# Fitting a minibinder to an Enterobacter phosphotransferase

A tryptophan sits in a loop just beyond a strand of our target, a phosphotransferase family protein from the Enterobacter cloacae complex. A 63-residue minibinder rests against its broad ring and pairs with that strand.

Target: MPGKVSQDEVSGDDILKCLSHLHRTPPDPTWVYQPHSWSEKALEKSLVLLRLPDRAAHQMRCFQQAGSVLFRQKCLISGDTNAGNWGRRENGKWVLFDWERFGTGSPAIDLAPLVKGMGSRQSILQLAERYSVHYLHMPARQLATEITLAKAWIVSEVVSLLYDRNKTDFELYLNWYRETLPGWLDEATSVL

Starting binder: MFFISFAELQGYTEEDLNKPLTEEELKAFKEQHKKLKEIQKAIGDDSEIIPNRRFWKYWEKKN

Backbone model:
């Protein structure tokens, strides 16, 4: 099995270049894609589980309303690029696992998991700037906005999946989100 | 704290990774292998695309 990749390695320039090649590849109409979307119903399910303070819940609703941009652009995406899905062979070649979420969408969907945690405004912008040098389809500020939206969307998706799968450590992840999201949303809302 | 992967949410245990594929899983692997090879050709050689981690041992045998 290819060697584990750290969170610091997964945001490296080699991985950004690899993803830019995926994202530049024209979608083939004969391929089967996982549909990706963020409905109000899906958001509200996640909010019931999260039990955020009212201000944070309102901010998440604003993000969902803005989130349609993530699915307007139809690039090929992995859909699950977090550090745990990368490996590195002994010859140094990067490997990306678990393509069940393969589909189309904004490149930001694949960039969001590369930022540690929820990500500061500065760390998200820095990643967007580094990615944009490999492929020019989107200004870095627009990409940073979409990465921020993708972070919120992925939280909504993950919370529902943790519940649906009855994950053993579900409450650990919920508590982390409850502690982290209010402060993150206060900073992140500025992108709207 | 760090962001959990969707693969970790699927709950692949060490036991899941080591047990043989069922007939249904083997059919799914063969279909995924074919599709991923097409995608690999389209995106080039910079990275390797591997199907579901459940299929790792079968992927290595088939290349």
């Amino acid at each position: 099995m290819p060697g584990k990749v750290s969170q610091d390695e997964v945001s490296g320039d080699d991985i950004l270049k690899c993803l830019s090649h995926l994202h530049r590849t024209p979608p083939d109409p004969t391929w089967v894609y996982q549909p990706h979307s963020w409905s109000e119903k899906a958001l509200e399910k996640s909010l019931v589980l999260l039990r955020l303070p009212d201000r944070a819940a309102h901010q998440m609703r604003c993000f969902q309303q803005a989130g349609s941009v993530l699915f307007r652009q139809k690039c090929l995406i992995s859909g699950d690029t977090n550090a745990g899905n990368w490996g590195r062979r002994e010859n140094g070649k990067w490997v990306l696992f678990d393509w069940e979420r393969f589909g189309t969408g904004s490149p930001a969907i694949d960039l969001a998991p590369l930022v540690k945690g929820m990500g500061s405004r500065q760390s998200i912008l820095q990643l967007a700037e580094r990615y944009s040098v490999h492929y020019l389809h989107m200004p870095a500020r627009q990409l940073a906005t979409e990465i921020t939206l993708a972070k919120a969307w992925i939280v909504s998706e993950v919370v529902s999946l943790l519940y649906d799968r009855n994950k053993t450590d579900f409450e650990l992840y919920l508590n982390w989100y409850r502690e982290t999201l209010p402060g993150w949303l206060d900073e992140a809302t500025s992108v709207l | 704290m760090f962001f959990i992967s969707f693969a970790e949410l699927q709950g692949y245990t060490e036991e899941d990774l080591n047990k043989p594929l069922t007939e249904e899983e083997l059919k799914a692997f063969k279909e995924q292998h074919k599709k991923l090879k097409e995608i690999q050709k389209a995106i080039g050689d910079d990275s390797e695309i591997i199907p579901n981690r459940r299929f790792w041992k079968y992927w290595e045998k088939k290349n």

All structures here, and all verdicts on whether binding rises, falls or holds, are computed rather than measured. Each step edits the working design, the best so far. Residues belong to the binder unless labelled as the target's.

## Step 1: F3L + I49K

Q: Loop residue F3 touches target P113, K151 and I154, while strand residue I49 rests on that tryptophan, target W99. What do leucine and lysine do?

A: They are predicted to boost binding, and both are kept. L3 meets target G117 and W176, possibly a better fit, and K49 still touches target W99. Neither edit can be credited alone.

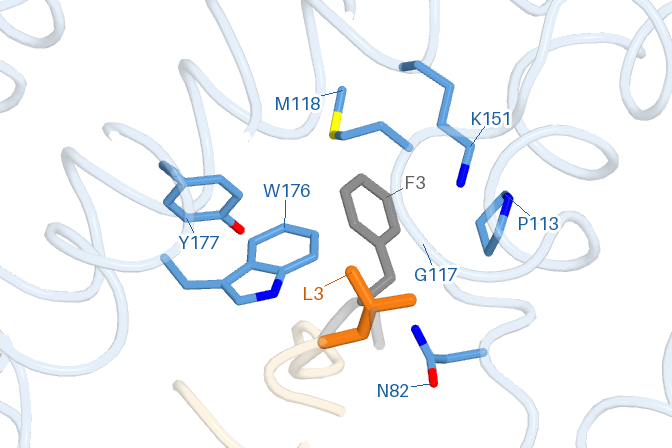
F3L near target G117 and W176, with the old side chain gray, the new orange and target residues blue. Here and below, any dashes link polar atoms that lie close in one sampled model; only those that persist from model to model count as bonds in the text.

## Step 2: L9F + I50N

Q: L9, in the first helix, contacts target V158, L161 and L162. I50 pairs with the target strand and lies against its V95 and F97. How do phenylalanine and asparagine fare?

A: The variant is predicted to bind far more weakly and cannot be placed reliably. Phenylalanine may crowd its neighbors, or polar asparagine may suit the greasy strand poorly.

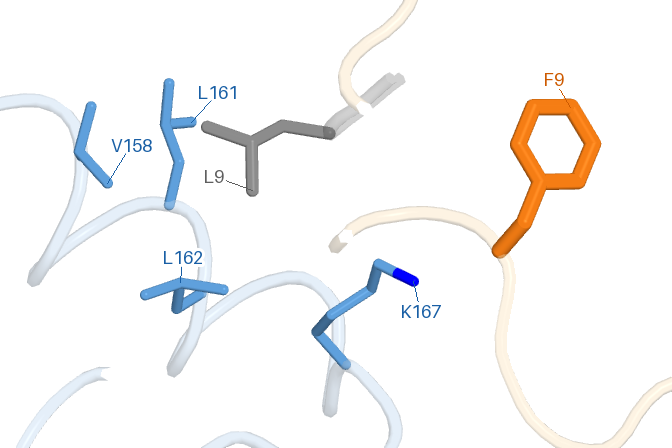
L9F overlaid on the earlier pose, beside target V158, L161 and L162.

## Step 3: I50L + R53L

Q: I50 covers target V95 and F97. R53, in the fourth helix, touches target M1 and F97 and hydrogen-bonds to the target backbone at G84 and W86. What if both become leucine?

A: Predicted binding drops sharply, leaving no trustworthy pose. Leucine's side chain cannot make arginine's hydrogen bonds, one plausible cause.

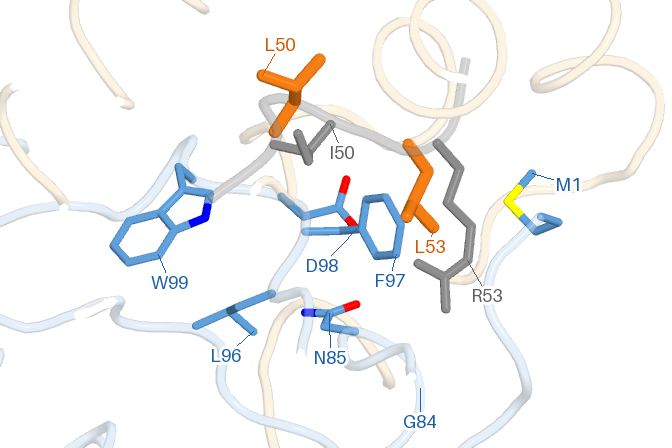
I50L + R53L overlaid on the earlier pose, near target G84 and F97.

## Step 4: L3Q + R53N

Q: L3 sits against target G117 and W176, and R53 reaches the target backbone. What happens with two amide side chains?

A: They are predicted to diminish binding greatly, and the binder's placement is uncertain. Asparagine may lack arginine's reach, while glutamine sacrifices nonpolar surface.

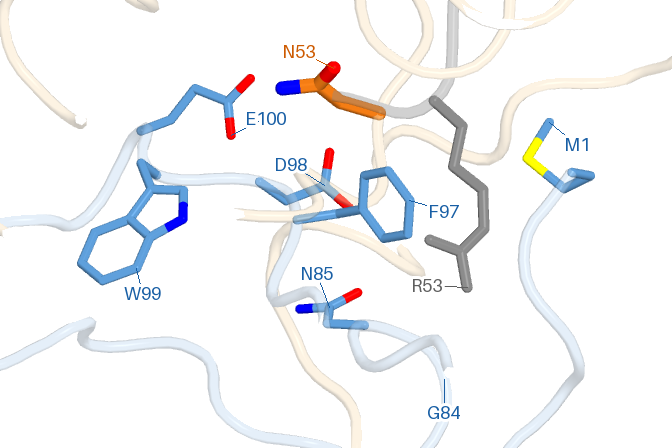
R53N overlaid on the earlier pose, near target G84 and D98.

## Step 5: I4K + K35Q

Q: Loop residue I4 touches target Y173, while K35, in the third helix, has no steady partner. What comes of lysine and glutamine here?

A: This variant is predicted to bind far more tightly and becomes the working design. K4 forms a salt bridge with target D169, and its backbone hydrogen-bonds to target Y173. Q35 lies on target W31 and bonds to the backbone of target V32. The binder's M1 also gains target L172 and Y173. Either edit could help by finding a polar partner.

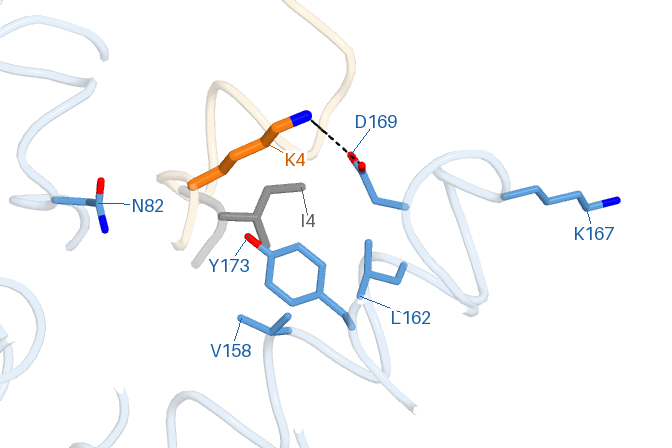
I4K with target D169 and Y173.

## Step 6: F6L + E48K

Q: F6, in the first helix, nestles among target D80, R101, I154, E157 and V158. Strand residue E48 forms a salt bridge with target R89. What follows from shrinking one and reversing the other's charge?

A: Binding is predicted to weaken greatly, with no dependable pose. Leucine may underfill the pocket, and lysine may repel target R89.

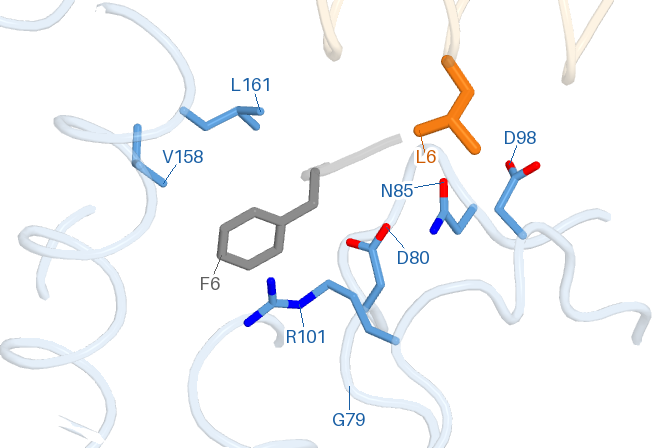
F6L overlaid on the earlier pose, among target D80, R101 and V158.

## Step 7: Y12F + R53N

Q: Loop residue Y12 grazes target E100, and R53 now has a salt bridge with target D98. How do phenylalanine and asparagine compare?

A: The pair is predicted to diminish binding severely. F12 still grazes target E100, but N53 only brushes target D98. Losing arginine's contacts seems the likelier cause.

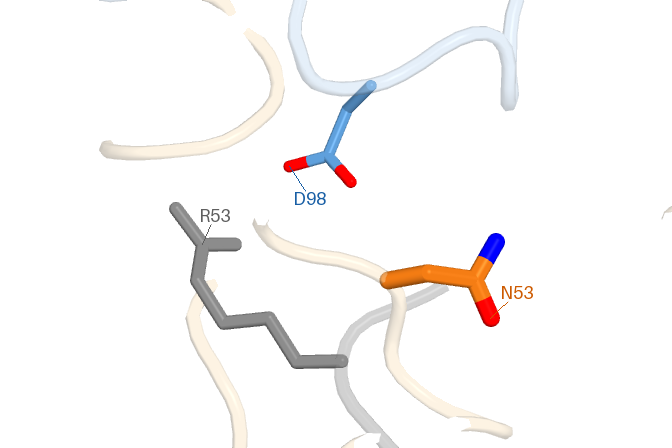
R53N beside target D98, with the old binder overlaid on the new pose.

## Step 8: D46P + K49I

Q: Loop residue D46 touches target C18 and hydrogen-bonds to target H21, while K49 lies on target W99. What do proline and a restored isoleucine bring?

A: The variant is predicted to bind more weakly. P46's backbone bonds to target K93, D45 takes over target C18 and H21, and I49 keeps target W99. These contacts do not explain the decline.

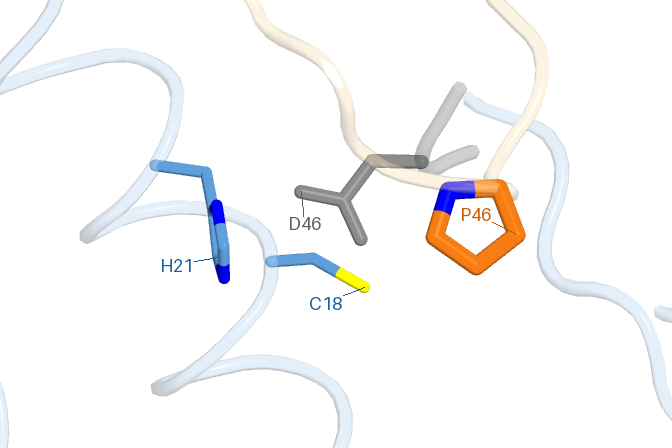
D46P with target C18 and H21.

## Step 9: L3N + E48R + N52A

Q: L3 touches target G117, Y173 and W176, E48 pairs with target R89, and loop residue N52 hydrogen-bonds to target D98. What does replacing all three do?

A: Predicted binding falls steeply. N3 turns to target Q7, and A52 loses the hydrogen bond. R48 keeps the backbone pairing but puts a positive charge beside target R89, so repulsion probably contributes.

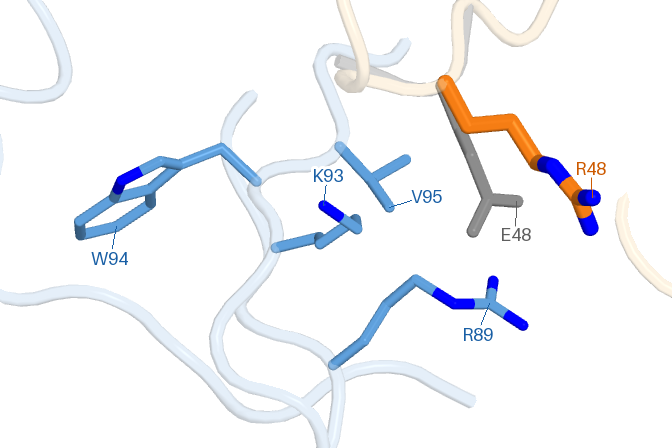
E48R with target R89 and K93.

## Step 10: F6L + Q32N + L36R

Q: F6 occupies its pocket by target V158, while Q32 and L36, in the third helix, touch target W99. How do leucine, asparagine and arginine fare?

A: The design is predicted to bind much more weakly, and its pose is unreliable. Shorter side chains at 6 and 32, or a charge replacing nonpolar L36, could be responsible.

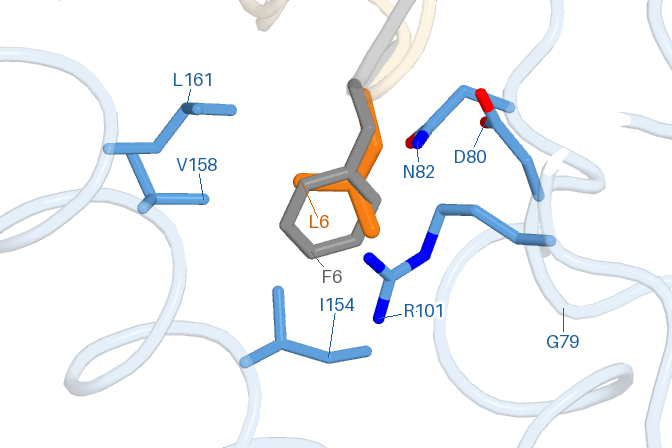
F6L among target D80, R101, I154 and V158.

## Step 11: Q35T + D45S

Q: Q35 contacts target W31 and V32, and loop residue D45 forms a salt bridge with target K93. What about small hydroxyl side chains?

A: Predicted binding is essentially unchanged, so the working design stays. T35 keeps target W31 without the bond to target V32, and S45 has no steady partner. Both lost interactions seem dispensable, unless gains elsewhere offset them.

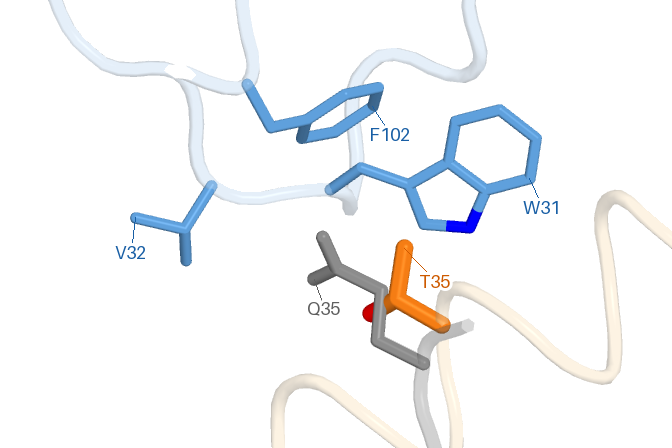
Q35T with target W31 and V32.

## Step 12: Y12N + D46H + R53W

Q: Y12 skims target E100, D46 bonds to target H21, and R53 pairs with target D98. What is the effect of asparagine, histidine and tryptophan?

A: Together they are predicted to diminish binding greatly. N12 brushes target D98, and H46 loses steady contact. W53 touches target P2, G87 and F97 and still bonds to target G84, but its bulk may not compensate for the missing charge.

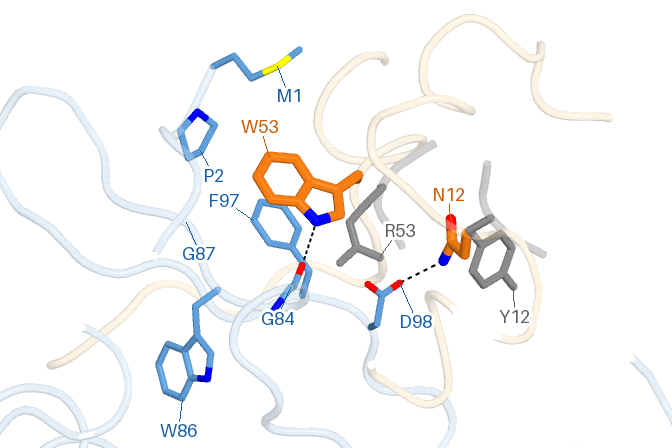
Y12N + R53W with target P2, F97 and D98.

## Step 13: L36D + E38R + A42I

Q: Along the third helix, L36 touches target W99, E38 hydrogen-bonds to target W31, and A42 just reaches target T25 and W31. How does this resurfaced helix perform?

A: It is predicted to bind more weakly, although R38 forms a salt bridge with target D28 and I42 meets target H21, L22, T25 and W31. Placing charged D36 against target W99 may outweigh those gains.

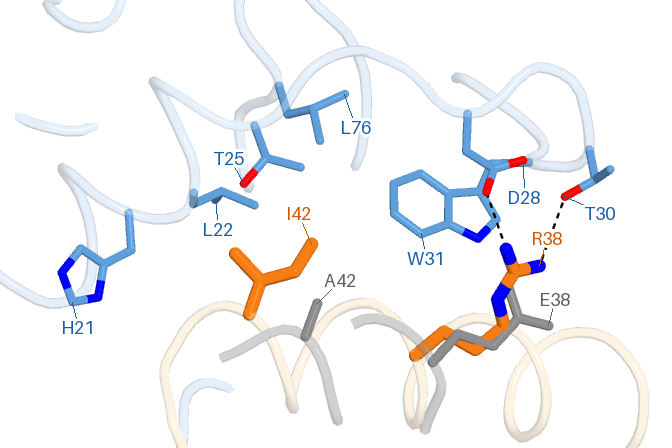
E38R + A42I near target L22, D28 and W31, with the old binder overlaid on the new pose.

## Step 14: S5D + Q35K + A42S

Q: Loop residue S5 hydrogen-bonds to target N85, Q35 bonds to target V32, and A42 skims target W31. What do aspartate, lysine and serine change?

A: Predicted binding weakens greatly. K35 pairs with target D28, but the binder shifts, D5 loses target N85, S42 lacks a partner, and the binder's M1 leaves its patch. Aspartate may fit poorly where serine sat, though no edit is isolated.

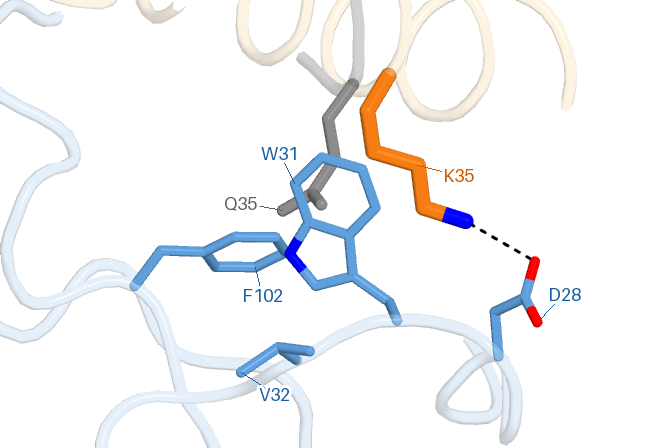
Q35K with target D28 and W31.

## Step 15: F6Y + E8Y + L9V

Q: In the first helix, F6 fills its pocket, E8 touches target G84, and L9 contacts target V158, L161, D169 and Y173. What about two tyrosines and a valine?

A: They are predicted to diminish binding. None holds a steady contact, and L3 loses partners too. The pocket may not accommodate tyrosine's hydroxyl, or valine may unsettle the helix.

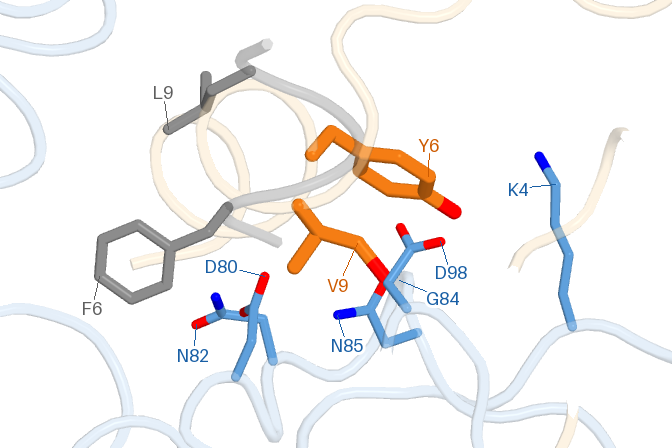
F6Y + L9V near target D80 and N82, with the old binder overlaid on the new pose.

## Step 16: F2D + D46L

Q: Loop residue F2 grazes target Y173, and D46 bonds to target H21. What if one gains a charge and the other loses it?

A: The variant is predicted to bind far more weakly. D2 brushes target Q7, K116 and Y173, while L46 rests on target K17, C18 and H21 without the hydrogen bond. The contacts hardly explain so large a loss.

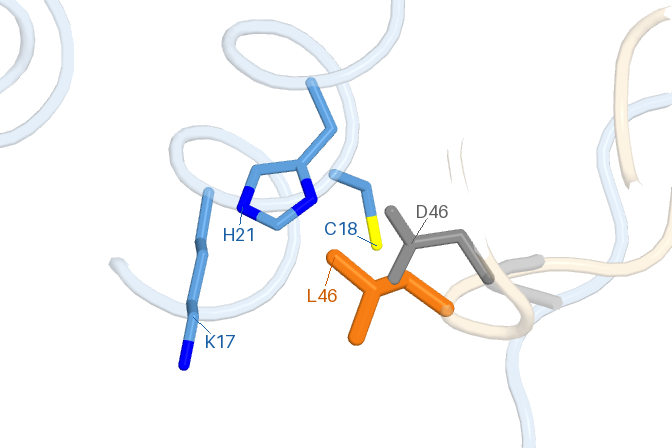
D46L with target K17, C18 and H21.

## Step 17: I39V + D46P + K49L

Q: I39, in the third helix, touches target W31 and F102, D46 meets target C18 and H21, and K49 lies on target W99. How do valine, proline and leucine fare?

A: They are predicted to boost binding, and all are kept. V39 and L49 retain those partners, P46 grazes target K93, and D45 takes over target C18 and H21. Step 8 also includes D46P, so the difference presumably lies in how V39 or L49 fits.

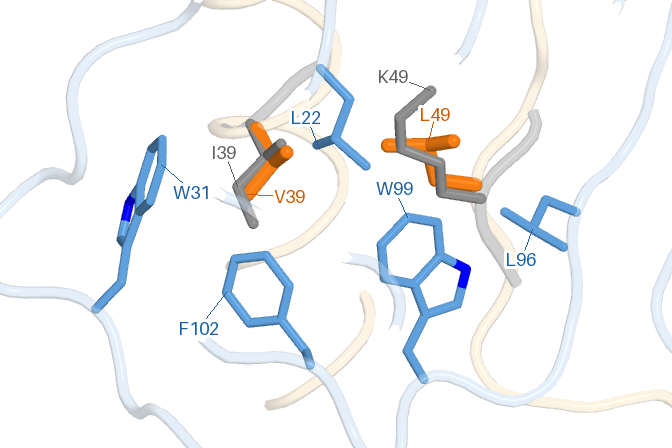
I39V + K49L with target W31, W99 and F102.

## What this target wants

The best design carries F3L + I4K + K35Q + I39V + D46P + I49L, from steps 1, 5 and 17, and is predicted to bind far more tightly than the start.

Final binder: MFLKSFAELQGYTEEDLNKPLTEEELKAFKEQHKQLKEVQKAIGDPSELIPNRRFWKYWEKKN

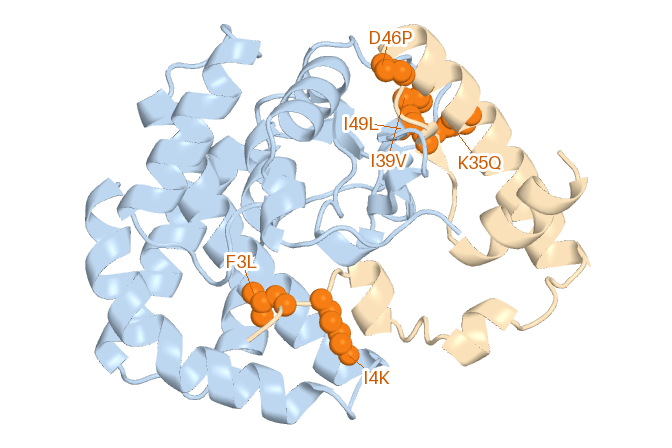
The final complex, with the target pale blue, the binder pale orange and changed side chains as orange spheres.

Because edits come in groups, preferences at single positions are inferences. Near the binder's N-terminus, the predictions favor leucine at 3 against target W176, lysine at 4 beside target D169, serine at 5, phenylalanine in the pocket at 6 and leucine at 9.

Along the strand, they favor backbone pairing, an acid at 48 facing target R89, and nonpolar L49 and I50. Beyond it, they favor long, charged R53: every variant replacing it is predicted to bind far more weakly. Against target W31 and W99, they favor an uncharged polar residue at 35 and aliphatic ones at 36 and 39.

The predictions argue against positive charge at 48, either charge at 36, and replacing F6 or R53.